Q: What surface of the target does this nanobody cover?

A: A patch of strands, loops and helices on Rickettsia peptide deformylase. Every structure and binding outcome here is computed, and none comes from an assay.

Q: Here is the target: MNQDKPYYQIVYAPNDIFKKQAEYIDIVDDNIRTIVDTMLQNLHIERAVGLGANMVGILKRIAVVDLHENNKSSPIVFINPDITYFSEETQTFIEDSLSFPGIEASITRSKAIKVKYLDYNGNKQELAAEGFLATVIQHEIDYLNGKS

And the starting nanobody: DVQLVESGGGLVQAGGSLRLSCAASGFTFSDYIMYWGRQAPGKGREWVSGISSGGSVPAYASSVKGRFTISRDNAKNTLYLQMNNLKPEDTALYYCVKASGRGGPGILYGGYFEYWGQGTQVTVSS

Modelled complex:
Amino acid sequence: MNQDKPYYQIVYAPNDIFKKQAEYIDIVDDNIRTIVDTMLQNLHIERAVGLGANMVGILKRIAVVDLHENNKSSPIVFINPDITYFSEETQTFIEDSLSFPGIEASITRSKAIKVKYLDYNGNKQELAAEGFLATVIQHEIDYLNGKS
Amino acid sequence: DVQLVESGGGLVQAGGSLRLSCAASGFTFSDYIMYWGRQAPGKGREWVSGISSGGSVPAYASSVKGRFTISRDNAKNTLYLQMNNLKPEDTALYYCVKASGRGGPGILYGGYFEYWGQGTQVTVSS
Repeated sequence: MNQDKPYYQIVYAPNDIFKKQAEYIDIVDDNIRTIVDTMLQNLHIERAVGLGANMVGILKRIAVVDLHENNKSSPIVFINPDITYFSEETQTFIEDSLSFPGIEASITRSKAIKVKYLDYNGNKQELAAEGFLATVIQHEIDYLNGKS
Repeated sequence: DVQLVESGGGLVQAGGSLRLSCAASGFTFSDYIMYWGRQAPGKGREWVSGISSGGSVPAYASSVKGRFTISRDNAKNTLYLQMNNLKPEDTALYYCVKASGRGGPGILYGGYFEYWGQGTQVTVSS
């Protein structure tokens, strides 16, 4: 069933795309929503919590996150995300990446953030995130900024 | 069937030590990042510690860093948490947690937190 839906090939390091900043999106149209839908399928197939568009070879400022809290899918779509606040308090998790296979590292990041973004429908949103969600969002935005 | 069975909890005086174990079955243990979580009475679940699939990279919540040591024995399919210098605020039900995806290629944090054990109670008296 899920193998019948489109999905992208994962781009693996080394690749120059990971050194580039992803391009901002002027208008969230049906082409952008198709990219997001396809990325969400990749997230499901890979059983991952986060994916940036550059990990699938698309240099656009799009990330998708799904923590499966309580084993329930609840994806969040981040278009043009911009972190506007980082807490001074930090936290450390073990991180890996779809695009850097075999690498697991202990990474310290802000415990809480605020992020502004456009949702799936192009509406402006702001989210206060902390804990694991905050770490996943920071991870994906680093990739979009070429800082992997 | 994935099974995670925690043991080693108990009643201990402040300053004491306990070693928790989690026996894992129903999956290839060495492929997955594993975690310890806890839940104190009247509070939500709290992340305590995690360890890479190979066992070489640990991570800790700031509240336990320097006092707790996570480890794993992949040959015995067992996860451990050595808890030293215990404090009353460490009182909680401690859970072993399996990630949804394999550690290594393509999985952030080994995926999401998929399976939780029943827990082992740790009670620290003052």

How are changes compared?

A: Each variant is set against the template, the best design so far, initially one with no reliable pose. Numbering runs sequentially along each chain, without an antibody scheme. Changes are always in the binder.

Q: Does glycine 50 to tyrosine, in CDR2, retain, exceed or fall short of the template's binding?

A: It is predicted to fall short. Neither design docks reliably, so contacts offer no explanation.

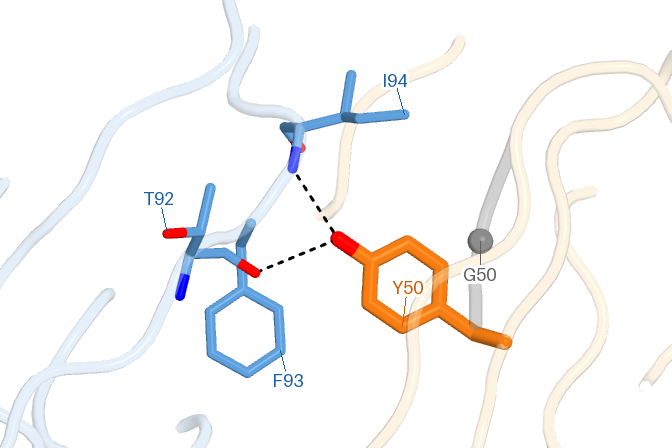
Glycine 50 to tyrosine by target Thr92, Phe93 and Ile94, with old side chains gray, new ones orange and target residues blue. Here and below, any dashes link polar atoms that lie close in one sampled model; the text counts only contacts that most of the models share.

Q: Is the effect of glycine 106 to tyrosine, in CDR3, positive, negative or null?

A: Null, as modelled. The pose remains uncertain, and the template stays.

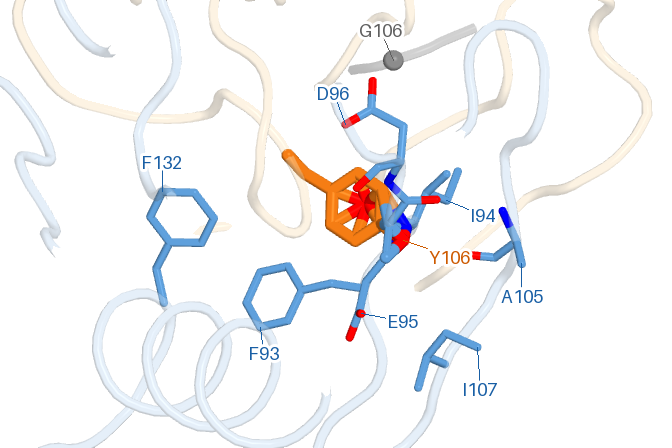
Glycine 106 to tyrosine by target Ile94, Glu95 and Asp96, old binder overlaid on the new pose.

Q: True or false: proline 105 to valine, in CDR3, weakens binding.

A: False; predicted binding strengthens, and this becomes the template. A pose emerges, though valine makes no lasting contact. Removing proline may free the loop's backbone.

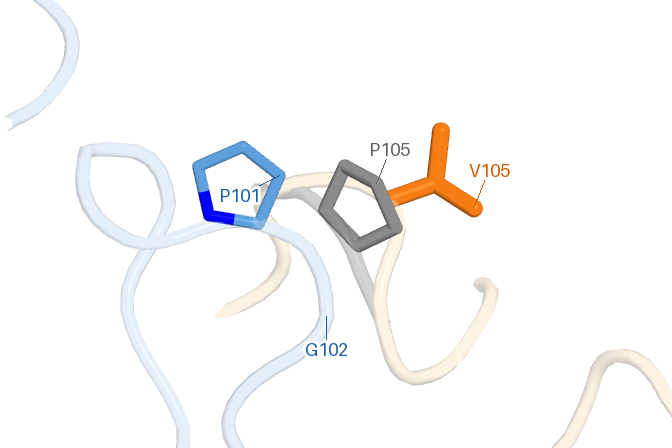
Proline 105 to valine by target Pro101 and Gly102.

Q: Would tyrosine 109 to phenylalanine, in CDR3, hurt the binder's grip?

A: No, predicted binding holds steady. Tyrosine lies against target Phe132, while phenylalanine also reaches target Val49, Phe93, Thr135 and Val136. The extra contacts bring no clear gain, and the change is dropped.

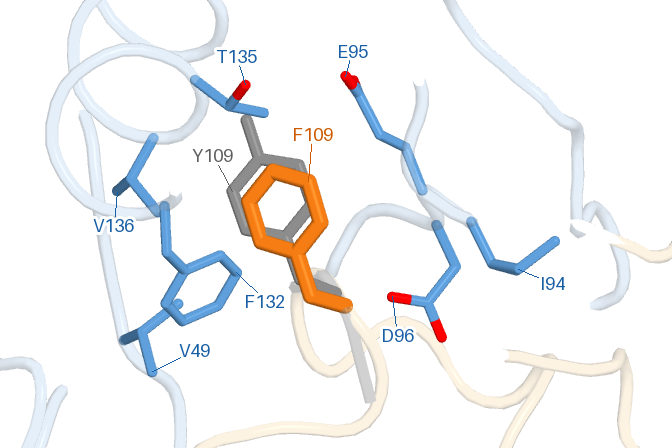
Tyrosine 109 to phenylalanine by target Val49, Phe132, Thr135 and Val136.

Q: How does valine 57 to arginine, in CDR2, compare with the template?

A: Predicted binding falls far short. Valine rests on target Ser106; with arginine, no dependable pose remains. A long, charged side chain may not fit there.

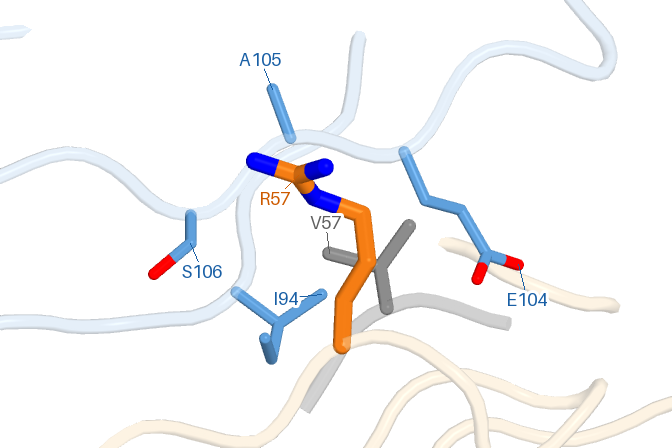
Valine 57 to arginine by target Ile94, Ala105 and Ser106.

Q: What is the joint effect of glycine 50 to methionine, glycine 103 to tryptophan and tyrosine 112 to alanine?

A: Strongly negative, by prediction, and the pose is lost. The glycines only graze the target, while CDR3's Tyr112 hydrogen-bonds to target Arg47 and contacts target Val49 and His68. Added bulk or the missing ring could be responsible.

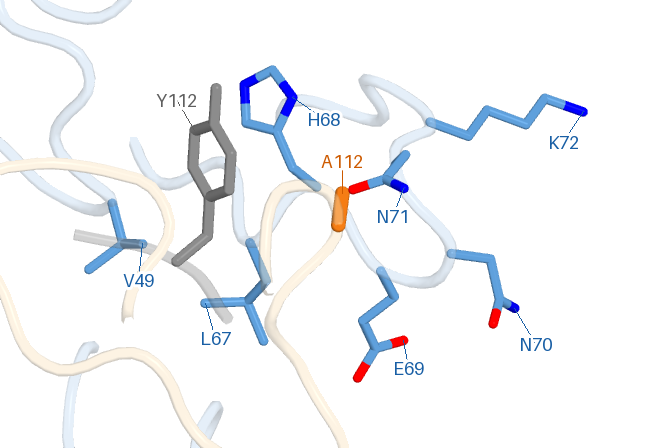
Tyrosine 112 to alanine by target Val49 and His68, variant overlaid on the earlier pose.

Q: True or false: combining valine 105 to tyrosine, isoleucine 107 to glutamate and tyrosine 109 to phenylalanine weakens binding.

A: False; modelled binding improves, and all are carried forward. Unlike valine, Tyr105 settles on target Pro101 and Gly102. Where isoleucine brushes target Asp96, Glu107 reaches in to hydrogen-bond with target Ser97, His139 and the Leu98 backbone, despite the like charge of target Glu140 nearby. Phe109 fills the hydrophobic patch around target Phe132 and pairs backbones with target Ile94. This variant alone cannot divide the credit.

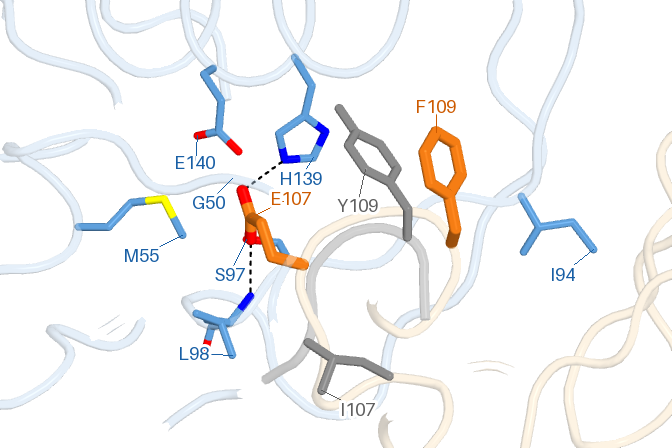
Isoleucine 107 to glutamate and tyrosine 109 to phenylalanine by target Ile94, Ser97, Leu98, His139 and Glu140.

Q: Would alanine 59 to threonine, glycine 106 to tyrosine and leucine 108 to valine together hurt the grip?

A: Yes, they are expected to weaken it. CDR2's Thr59 keeps alanine's contacts. Tyr106 gains contacts around target Arg47 but loses glycine's backbone bonds to target Asp96 and Leu98. Val108 loses target Val49, and Glu107 its bond to target Ser97. The loop may be seated less well, though no change is isolated.

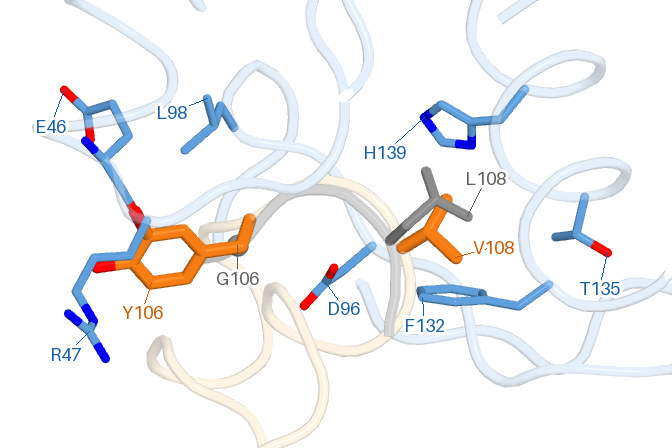
Leucine 108 to valine and glycine 106 to tyrosine by target Arg47, Asp96, Leu98 and His139.

Q: Does glycine 104 to tryptophan, in CDR3, retain, exceed or fall short of the template's binding?

A: It falls far short in the prediction, with no trustworthy pose. Glycine's backbone bonds to target Asp96 and Gly102, in an arrangement that probably cannot accommodate a large ring.

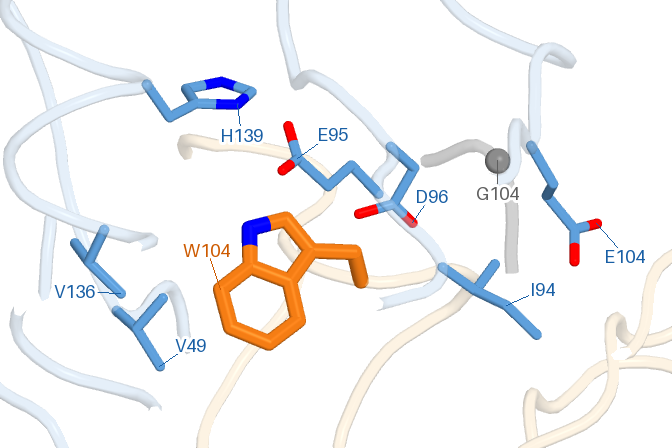
Glycine 104 to tryptophan by target Asp96 and Glu104, variant overlaid on the earlier pose.

Q: Is glutamate 107 to isoleucine positive, negative or null for affinity?

A: Negative, as computed. Isoleucine touches only target Ala48 and cannot make glutamate's side-chain hydrogen bonds. Binder Gly106 also loses its bond to target Asp96, suggesting that glutamate anchors the loop.

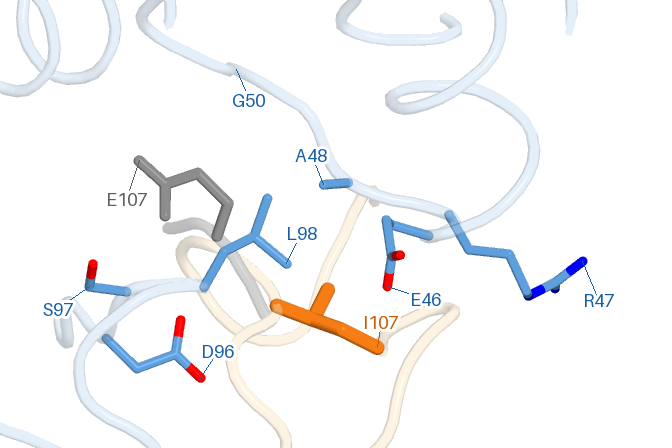
Glutamate 107 to isoleucine by target Ala48, Asp96, Ser97 and Leu98.

Q: True or false: glycine 104 to tryptophan, glutamate 107 to aspartate and leucine 108 to glutamate together weaken binding.

A: True; predicted binding is much weaker. The pose shifts, and Trp104 takes the place Leu108 held against target Val49, Val136 and His139. Asp107 is displaced to target Thr92, and Glu108 to target Phe93. Tryptophan is harmful even alone, so the acids' share is unclear.

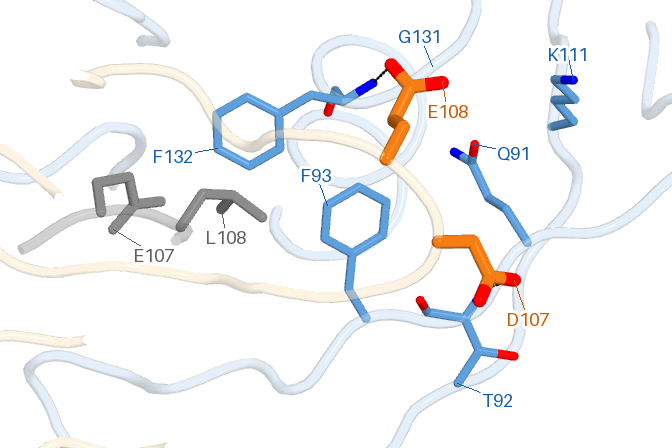
Glutamate 107 to aspartate and leucine 108 to glutamate by target Thr92, Phe93 and Phe132, old binder overlaid on the new pose.

Q: Would proline 58 to lysine, in CDR2, hurt the grip?

A: No, predicted binding improves, making this the template. Both residues merely skim target Ile94 and Ser106, so contacts do not explain the gain.

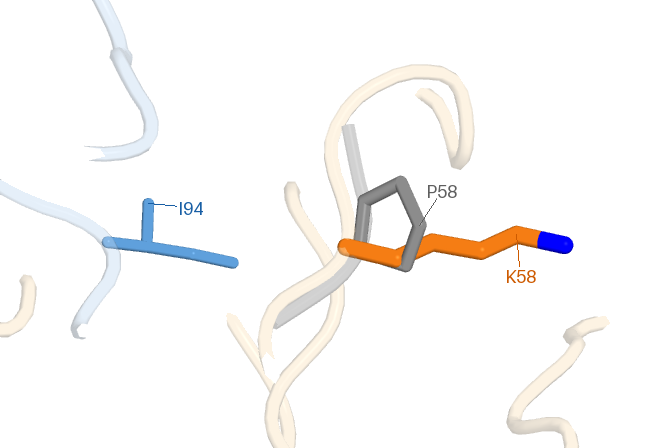
Proline 58 to lysine by target Ile94.

Q: On this template, how does glutamate 107 to isoleucine compare?

A: Its modelled binding falls far short. Glutamate's hydrogen bonds vanish, and isoleucine finds no stable contact. Binder Tyr105 and Gly106 lose contacts too, again suggesting an anchoring role.

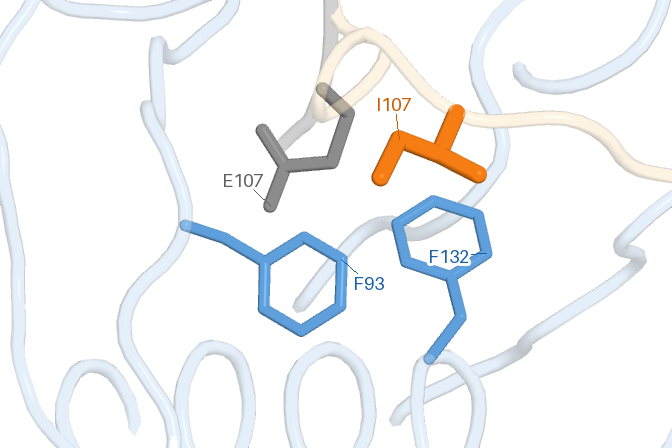
Glutamate 107 to isoleucine by target Phe93 and Phe132, old binder overlaid on the new pose.

Q: Is serine 100 to glutamate, in CDR3, positive, negative or null?

A: Strongly negative in the model, leaving no reliable pose. Serine hydrogen-bonds to the backbone of target Arg47. Glutamate, though opposite in charge to arginine, is longer and lacks the hydroxyl that probably makes this bond.

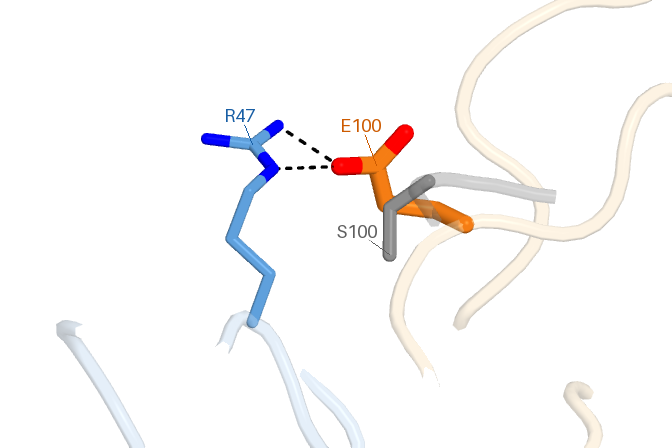
Serine 100 to glutamate by target Arg47.

Q: True or false: tyrosine 35 to histidine, in CDR1, with glycine 50 to serine weakens binding.

A: False; predicted binding strengthens, and both are kept. The old residues scarcely reach target Ile94. Now Ser50 and binder Val57 press against it, while His35 makes no persistent contact. The fit may be snugger, but neither change is tested alone.

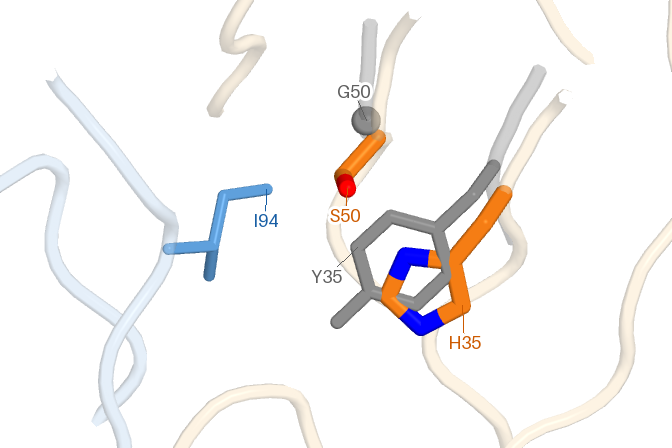
Glycine 50 to serine and tyrosine 35 to histidine by target Ile94.

Q: Would isoleucine 33 to proline, in CDR1, with tyrosine 105 to methionine hurt the grip?

A: Yes, predicted binding weakens greatly. Proline keeps little of isoleucine's contact with target Glu104, and methionine only grazes target Pro101, where the ring sat. Binder Gly104 and Gly106 lose backbone bonds to target Asp96. Either change could be responsible.

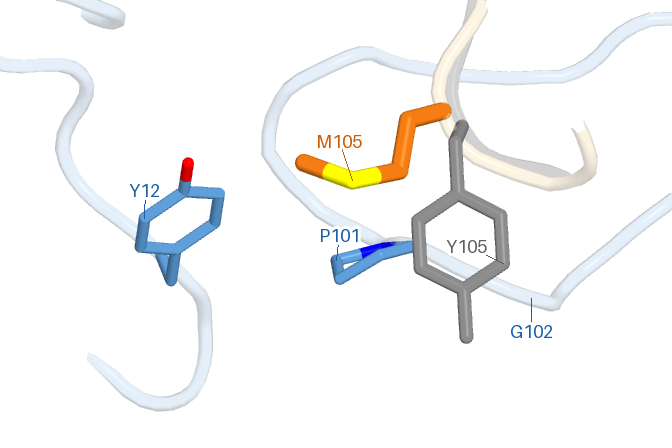
Tyrosine 105 to methionine by target Tyr12, Pro101 and Gly102.

Q: Which design is best overall?

A: The template carrying His35, Ser50, Lys58, Tyr105, Glu107 and Phe109: DVQLVESGGGLVQAGGSLRLSCAASGFTFSDYIMHWGRQAPGKGREWVSSISSGGSVKAYASSVKGRFTISRDNAKNTLYLQMNNLKPEDTALYYCVKASGRGGYGELFGGYFEYWGQGTQVTVSS

Its predicted binding far exceeds the starting design's, with a confidently modelled interface.

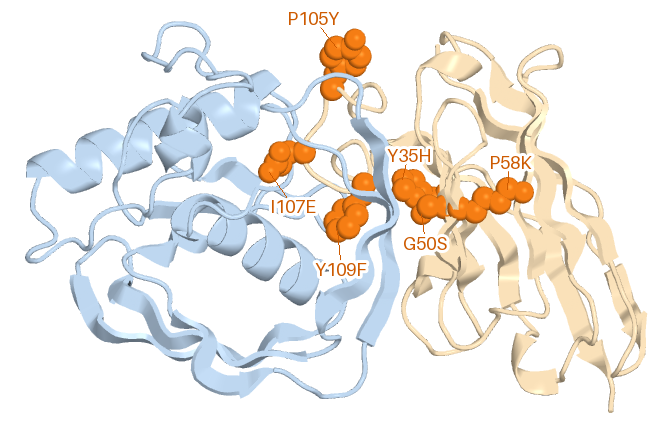
The final complex, target pale blue and binder pale orange, with side chains that differ from the start as orange spheres.

Q: What does this target want from a binder?

A: The predictions favor an interface led by CDR3. Binder Glu107 has the clearest support, hydrogen-bonding to target Ser97, Leu98 and His139. Glycines at binder 104 and 106 let the backbone bond to target Asp96. Hydrophobic Leu108 and Phe109 cover target Val49 and Val136, aromatic Tyr105 rests on target Pro101, and Ser100, Tyr112 and Glu114 engage target Arg47, the last through a salt bridge. In CDR2, they favor compact Ser50 and Val57 against target Ile94, plus lysine at 58.

They disfavor isoleucine at binder 107, tryptophan at 104, glutamate at 100, arginine at 57 and, less certainly, proline at 105 or bulk at 50.